Mutating a minibinder against a Haematobacter DUF6950 protein

The binder covers a patch of a DUF6950 domain-containing protein from Haematobacter, made up of a helix near the N-terminus, the loop after it, and neighboring strands and loops from later in the chain. All structures and binding outcomes here are computed, and none is measured.

Target sequence: MNRQMMLFDYIAAVWSRPMDDGHDCARFADDWYRAVHGESLMPFNYRSQGRALARLRKMGFADHVAYLATRLEECPVALGQVGDIAAVPGQQYPALGIVQGEGIYAPMPTGKIVVPLTAAERMFRL

Starting binder, 71 residues: MAELRVKLKKAEEPYTAGPGKPPELYSYMVLVLFKGRHHLFDYKDEESAEKAVKLILDNKDNVDEVLKELQ

Modelled complex:
Amino acid sequence: MNRQMMLFDYIAAVWSRPMDDGHDCARFADDWYRAVHGESLMPFNYRSQGRALARLRKMGFADHVAYLATRLEECPVALGQVGDIAAVPGQQYPALGIVQGEGIYAPMPTGKIVVPLTAAERMFRL
Amino acid sequence: MAELRVKLKKAEEPYTAGPGKPPELYSYMVLVLFKGRHHLFDYKDEESAEKAVKLILDNKDNVDEVLKELQ
Repeated sequence: MNRQMMLFDYIAAVWSRPMDDGHDCARFADDWYRAVHGESLMPFNYRSQGRALARLRKMGFADHVAYLATRLEECPVALGQVGDIAAVPGQQYPALGIVQGEGIYAPMPTGKIVVPLTAAERMFRL
Repeated sequence: MAELRVKLKKAEEPYTAGPGKPPELYSYMVLVLFKGRHHLFDYKDEESAEKAVKLILDNKDNVDEVLKELQ
């Protein structure tokens, strides 16, 4: 499957990259979307997760998941397919991950993890 | 699909794995795509990562069992 191979290559390229203010879970998901579609979901600059949230709130969105819901088609969690973007529990706000089959790639500030598909709270079709 | 792909990658910088892994620094990853499923394994040195790759490629008829043992 082209999407399976694209995700394999994407993860191989980015998984080793440290999580910091320039590379967070939102950038992880957005860079994946751009790799597939050629355009960004969140085409705005920010220096930190907190500044990104402040900008989204000025635009009328509670968080980046609420923003994604206006840009992507939401589907039931159980129907998530490879490459879909999942909202999973985070520390203060939901984190974004990428479905890889039975699991979700979710690079957290506390470490790089793969969580089960059932950990997703919301699911967005890529 | 019975397609198998294996890639060994050296991290740009040493990293810690997430919850459920020892709080140690890792430098190498082995990423496996098999039957539409992705598997990722972390290693401290290249020799360990190369050994894992060799084990997978030497046992193509039994990849599922090898992946269980690498976990």

Target residues are always labeled as such below, and all others belong to the binder. Each candidate is built on and compared with the parent, meaning the best design so far.

The first candidate combines V6E and L33R. V6 grazes target F8, while L33 rests on target M5 and F8. The pair is worth a look, because it is predicted to impair binding. No reliable pose emerges, perhaps because charges suit this greasy patch poorly. The parent stays.

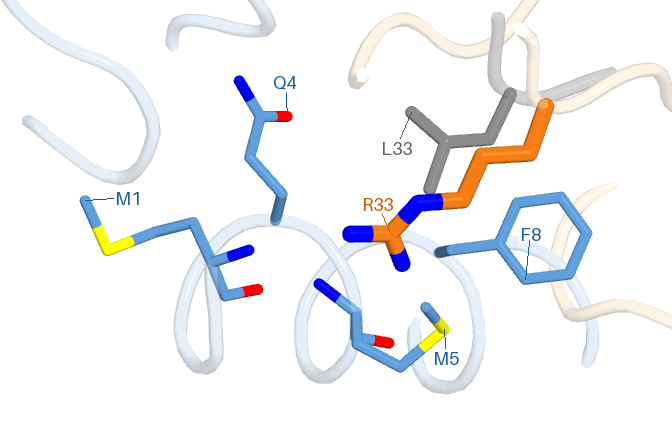
L33R, overlaid on the earlier pose, near target M5 and F8, with the old side chain gray, the new one orange and target residues blue. Dashes in these pictures mark polar contacts in a single prediction; the text counts only contacts that most of the models share.

Next come G18I and H38F. G18 brushes target K112 and I113; H38 lies against target L7, F8, Q100 and Y105, hydrogen bonding to the last. What is modeled here appears to enhance binding greatly. F38 trades that bond for a backbone hydrogen bond with target Q100 and also reaches target Q4, while I18 only grazes target K112. A nonpolar ring may suit this pocket, but the mutations share the credit. Both carry forward.

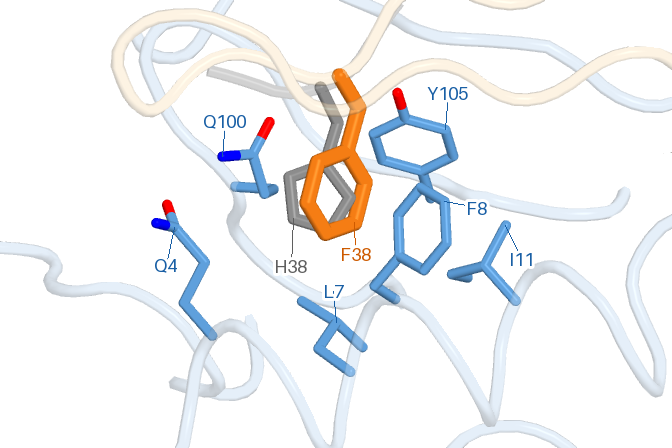
H38F among target Q4, L7, F8, I11, Q100 and Y105.

T16Y and P19E change a threonine skimming target G111 and a proline resting on target I113. They appear to impair predicted binding. Y16 barely reaches target K112, and E19 makes a backbone-to-backbone hydrogen bond with it, which may not repay the lost proline contact. Neither is kept.

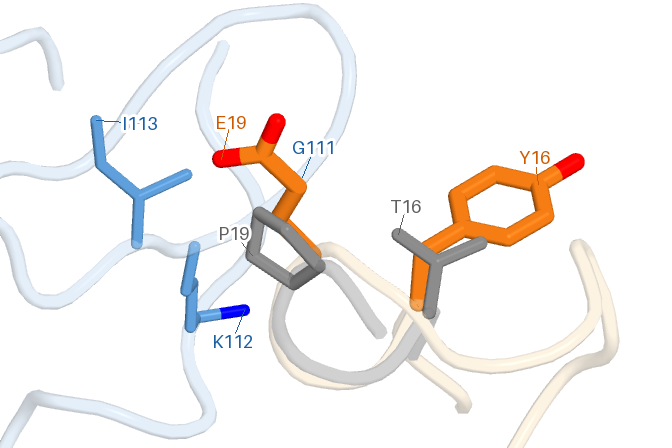
P19E and T16Y beside target G111, K112 and I113.

The same pair now comes with R5K, where R5 lies on target M5 and F8. We'd expect binding to be weaker than the parent's. K5 keeps those contacts, and Y16 and E19 only skim the target. The pair loses without R5K too, so the lysine needn't be at fault.

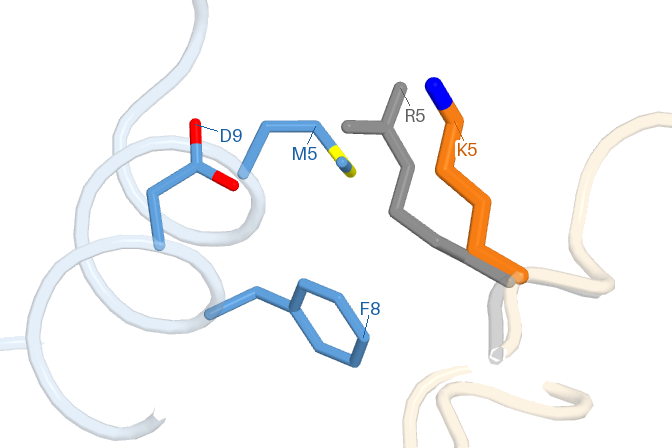
R5K near target M5, F8 and D9.

Another candidate carries A11F, P19E and V53F. A11 grazes target S16, P19 rests on target I113, and V53 has no stable contact. Given these, the binder will likely bind much worse. F11 settles on target S16, but E19 leaves target I113, K7 loses target A12 and F38 loses target Q4, suggesting a shifted fit. All are dropped.

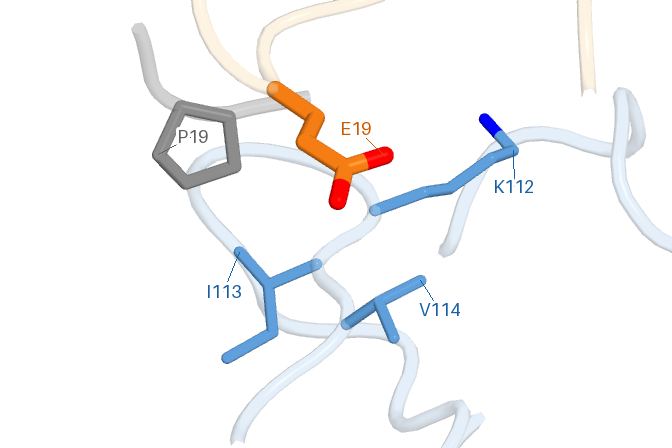
P19E beside target K112, I113 and V114.

A11F returns with A2S, replacing the alanine near target S16 and one with no lasting contact. The predicted outcome is a large loss. F11 again lies on target S16 and S2 stays clear. The shared A11F is the suspect on this parent, though the contacts don't show why.

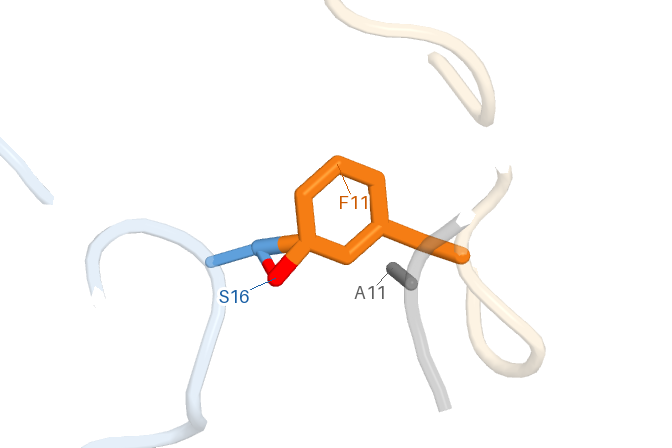
A11F beside target S16.

T16Y and P19E, at the positions by target G111 and I113, are joined by E69K, away from the interface. The set is worth a look, because it is predicted to weaken binding. E19 hydrogen bonds to target T110 and touches target I113, while F38 loses target Q4. The glutamate's partners keep changing between candidates, suggesting it has no settled place. The parent stands.

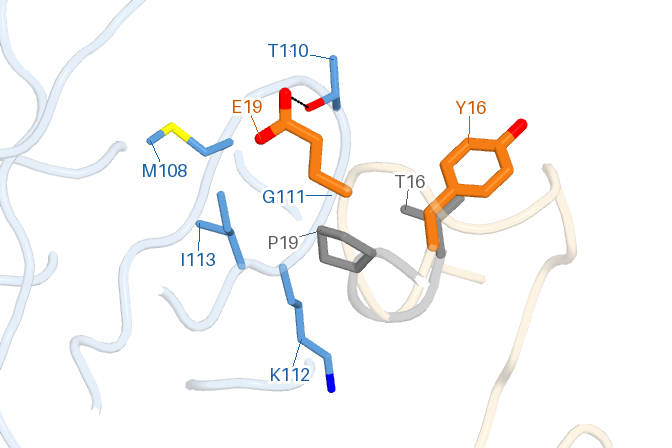
P19E and T16Y near target T110, G111, K112 and I113.

Now T16Y and P19E come with M29F, where M29 lies on target A12 and W15. As modeled, this appears to leave binding about unchanged. F29 covers target W15 and S16, and E12 gains a backbone-to-backbone hydrogen bond with target S16 and contact with target R17. Since the pair alone loses, M29F seems to offset it, perhaps by seating the target loop better. The tie leaves the parent in place.

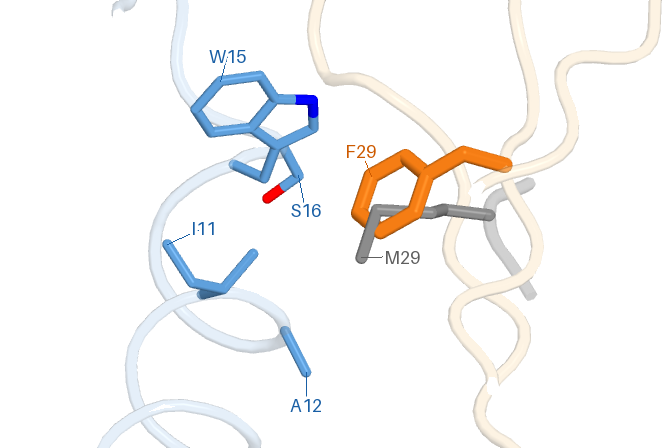
M29F near target I11, A12, W15 and S16.

The next set is T16Y, M29F and V53F, changing the residue by target G111, the one on target A12 and W15, and one off the interface. It appears to improve predicted binding. F29 spans target A12, W15 and S16, Y16 bonds backbone to backbone with target K112, and E12 lies along target S16, R17 and P18. Either retaining P19 or adding F53, which makes no stable contact, could explain the edge over the previous candidate. This becomes the parent.

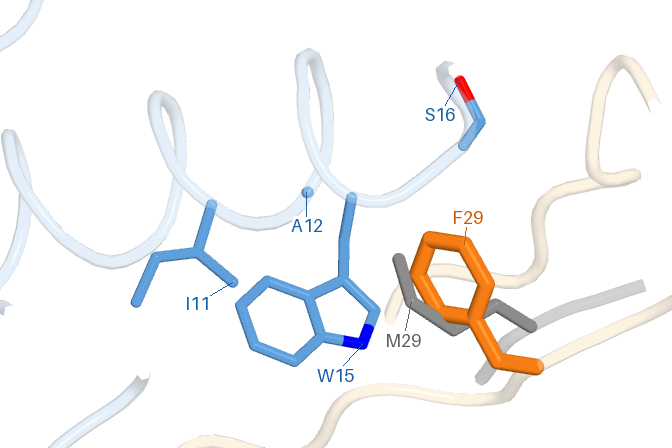
M29F with target I11, A12, W15 and S16.

F38H is paired with Y43F. F38 fills the pocket of target Q4, L7, F8, I11, Q100 and Y105, while Y43 has no stable contact. We'd expect binding on par with the parent's. H38 hydrogen bonds to target Y105 and the backbone of target Q4, possibly making up for less nonpolar contact. That cautions against crediting the earlier jump to H38F alone. Neither is adopted.

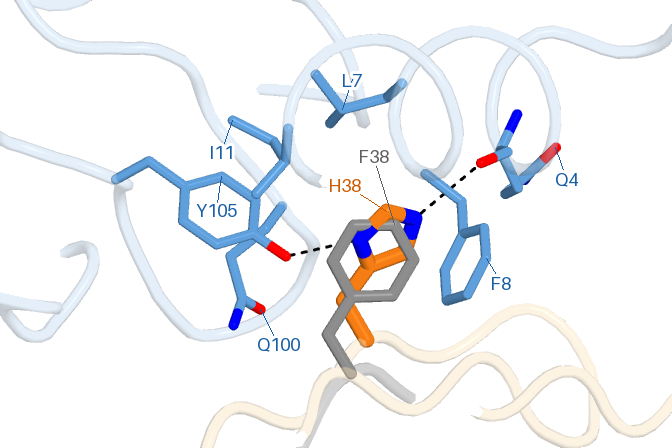
F38H among target Q4, L7, F8, I11, Q100 and Y105.

E3P and R37K alter residues that only brush the surface, E3 at target M5 and R37 at target Q4, Q100 and E102. With these, the binder will likely bind about the same. P3 loses touch and K37 skims target Q100, as fits positions that contribute little. The parent stays.

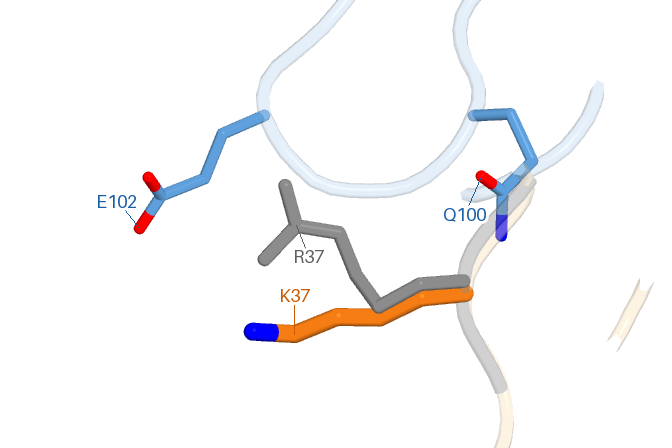
R37K near target Q100 and E102.

Then come R5H and L31Q. R5 lies on target M5 and F8 and forms a salt bridge with target D9; L31 covers target F8, I11 and A12. The predicted outcome is a loss. H5 lacks the salt bridge, and Q31 hydrogen bonds to the backbone of target F8 but leaves target I11. E12 also loses its bond to target S16. The new polar contacts apparently don't cover these costs, and both are dropped.

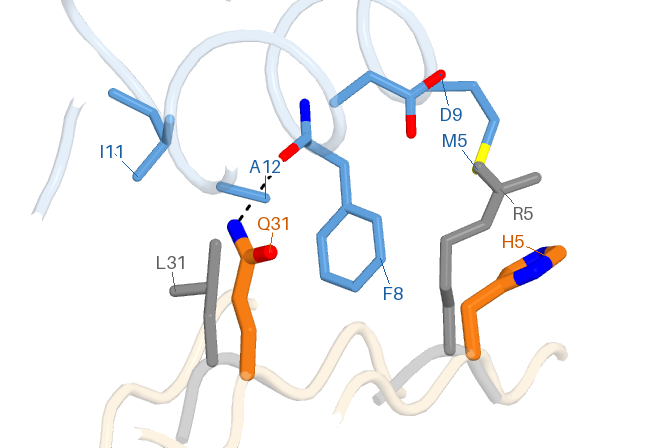
L31Q and R5H along target M5, F8, D9, I11 and A12.

F29Y, G36R and F38Y change the ring on target W15, a glycine with a backbone hydrogen bond to target Q100, and the pocket residue. They are worth a look, because they are predicted to impair binding severely. Y29 hydrogen bonds to the backbone of target A12, Y38 to that of target Q4 and F8, and R36 adds a backbone bond with target Q4. Yet Y38 leaves target Y105 and E12 comes off the target loop. The extra bulk may push the binder out of position, and nothing is kept.

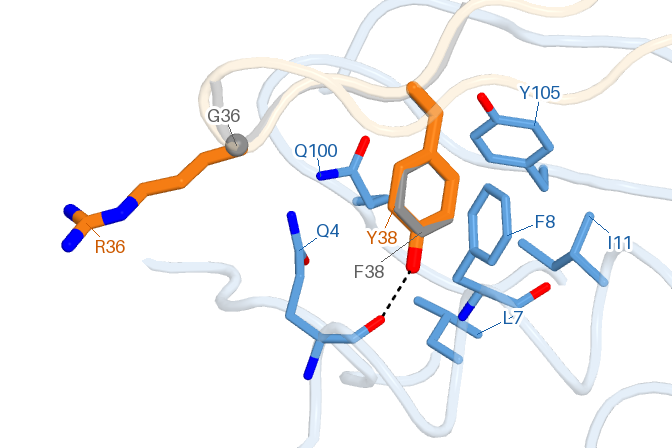
F38Y and G36R near target Q4, L7, F8, I11, Q100 and Y105.

Next are R5P, V6A and E12Y. R5 pairs with target D9, V6 grazes target F8, and E12 holds target S16 through P18. The modeled variant appears to bind worse. P5 and Y12 keep their packing, but the salt bridge and the backbone bond to target S16 vanish. Proline may also disturb the strand. The parent remains.

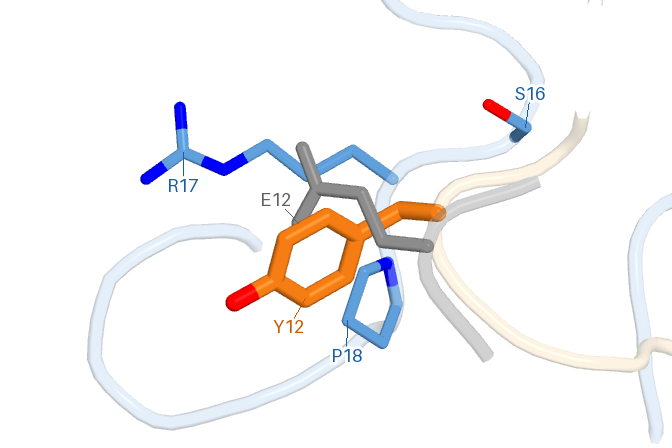
E12Y beside target S16, R17 and P18.

F29L, V32W and F38R replace the ring on target W15, a valine skimming target F8, and the ring in the pocket. They appear to impair predicted binding drastically. With no trustworthy pose, burying a charge at 38 is only one plausible cause. All are discarded.

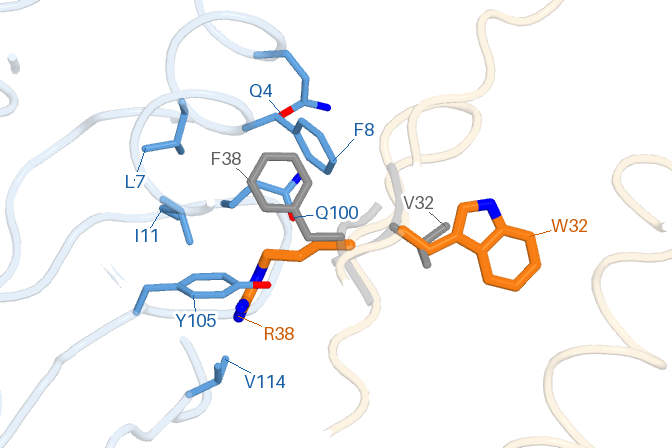
F38R and V32W, overlaid on the earlier pose, near target L7, F8, I11, Q100 and Y105.

A11F, P19E and F38M follow, where A11 brushes target S16, P19 rests on target I113, and F38 occupies the pocket. We'd expect binding to be stronger than the parent's. F11 now reaches target W15, S16 and K112, and Y15 hydrogen bonds to the backbone of target K112 as Y16 lets go. M38 keeps target F8, I11, Q100 and Y105, while E19 has no stable contact. F29 or the flexible methionine may let F11 sit better than before, but nothing isolates the cause. All three carry forward.

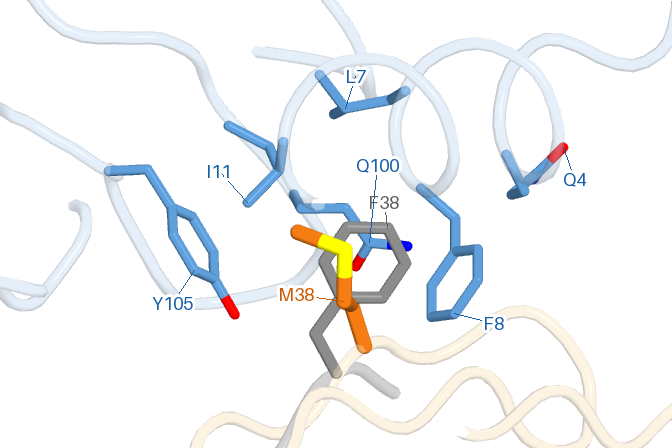
F38M among target Q4, L7, F8, I11, Q100 and Y105.

Another candidate has Y16G, F29W and M38V. Y16 skims target T110, F29 lies on target W15 and S16, and M38 sits in the pocket. Given these, the binder will likely bind far worse. No dependable pose results; valine may be too short, tryptophan too large, or glycine too floppy for a strand. The parent stays.

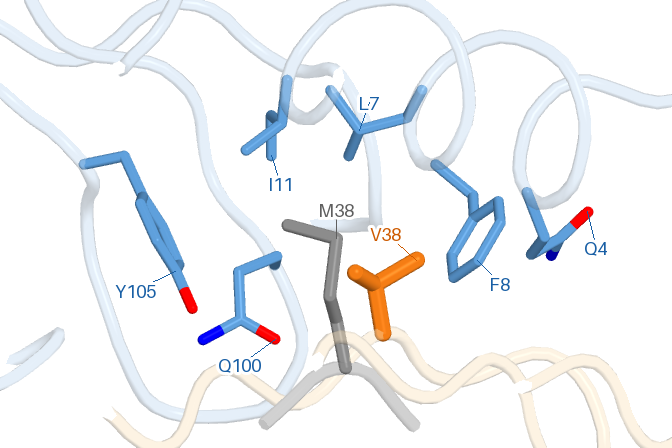
M38V near target Q4, L7, F8, I11, Q100 and Y105.

E12R, F29L and H39Y change the residue along target S16 through P18, the ring on target W15, and a histidine grazing target Y105. The predicted outcome is a large loss, again without a reliable pose. Arginine might repel target R17, and F29L has now featured in two such losses, though never alone.

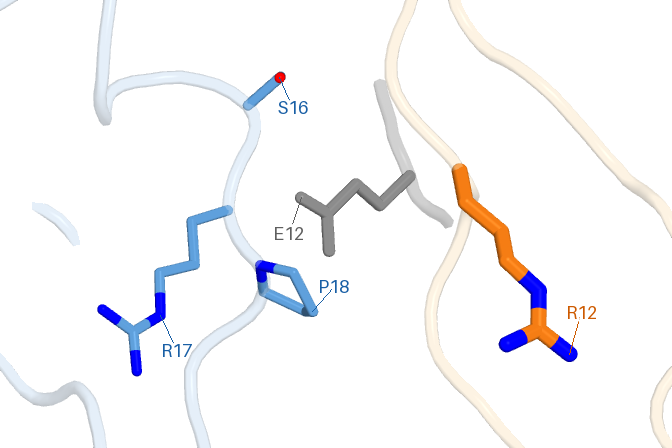
E12R near target S16, R17 and P18.

The best design overall is the A11F, P19E and F38M candidate, which also inherits T16Y, G18I, M29F and V53F. It has a confidently modeled interface and is predicted to bind far better than the start.

Its sequence: MAELRVKLKKFEEPYYAIEGKPPELYSYFVLVLFKGRMHLFDYKDEESAEKAFKLILDNKDNVDEVLKELQ

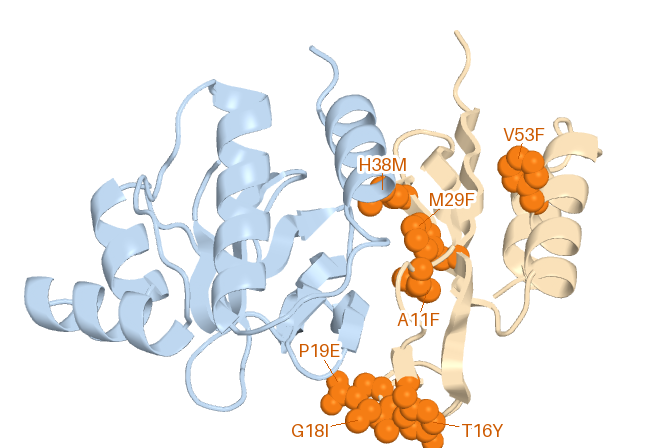
The final complex, with the target pale blue, the binder pale orange and side chains that differ from the start as orange spheres.

The predictions favor nonpolar cover for the target helix, with L31 and L33 around target F8, and R5 reaching target D9. Position 38 suits an uncharged residue between target F8, I11, Q100 and Y105: methionine, phenylalanine and histidine all serve. At the target loop they favor F29 on target W15 and S16, and E12 along target S16 through P18. F11 appears in a gain only alongside F29 and M38, with Y15 bonding to target K112.

They disfavor sets that put charged or polar residues at 31 or 33, arginine, tyrosine or valine at 38, or replacements for E12 or F29. Those mutations all come in combinations, so individual blame is uncertain, but extra hydrogen bonds don't guarantee better predicted binding on this surface.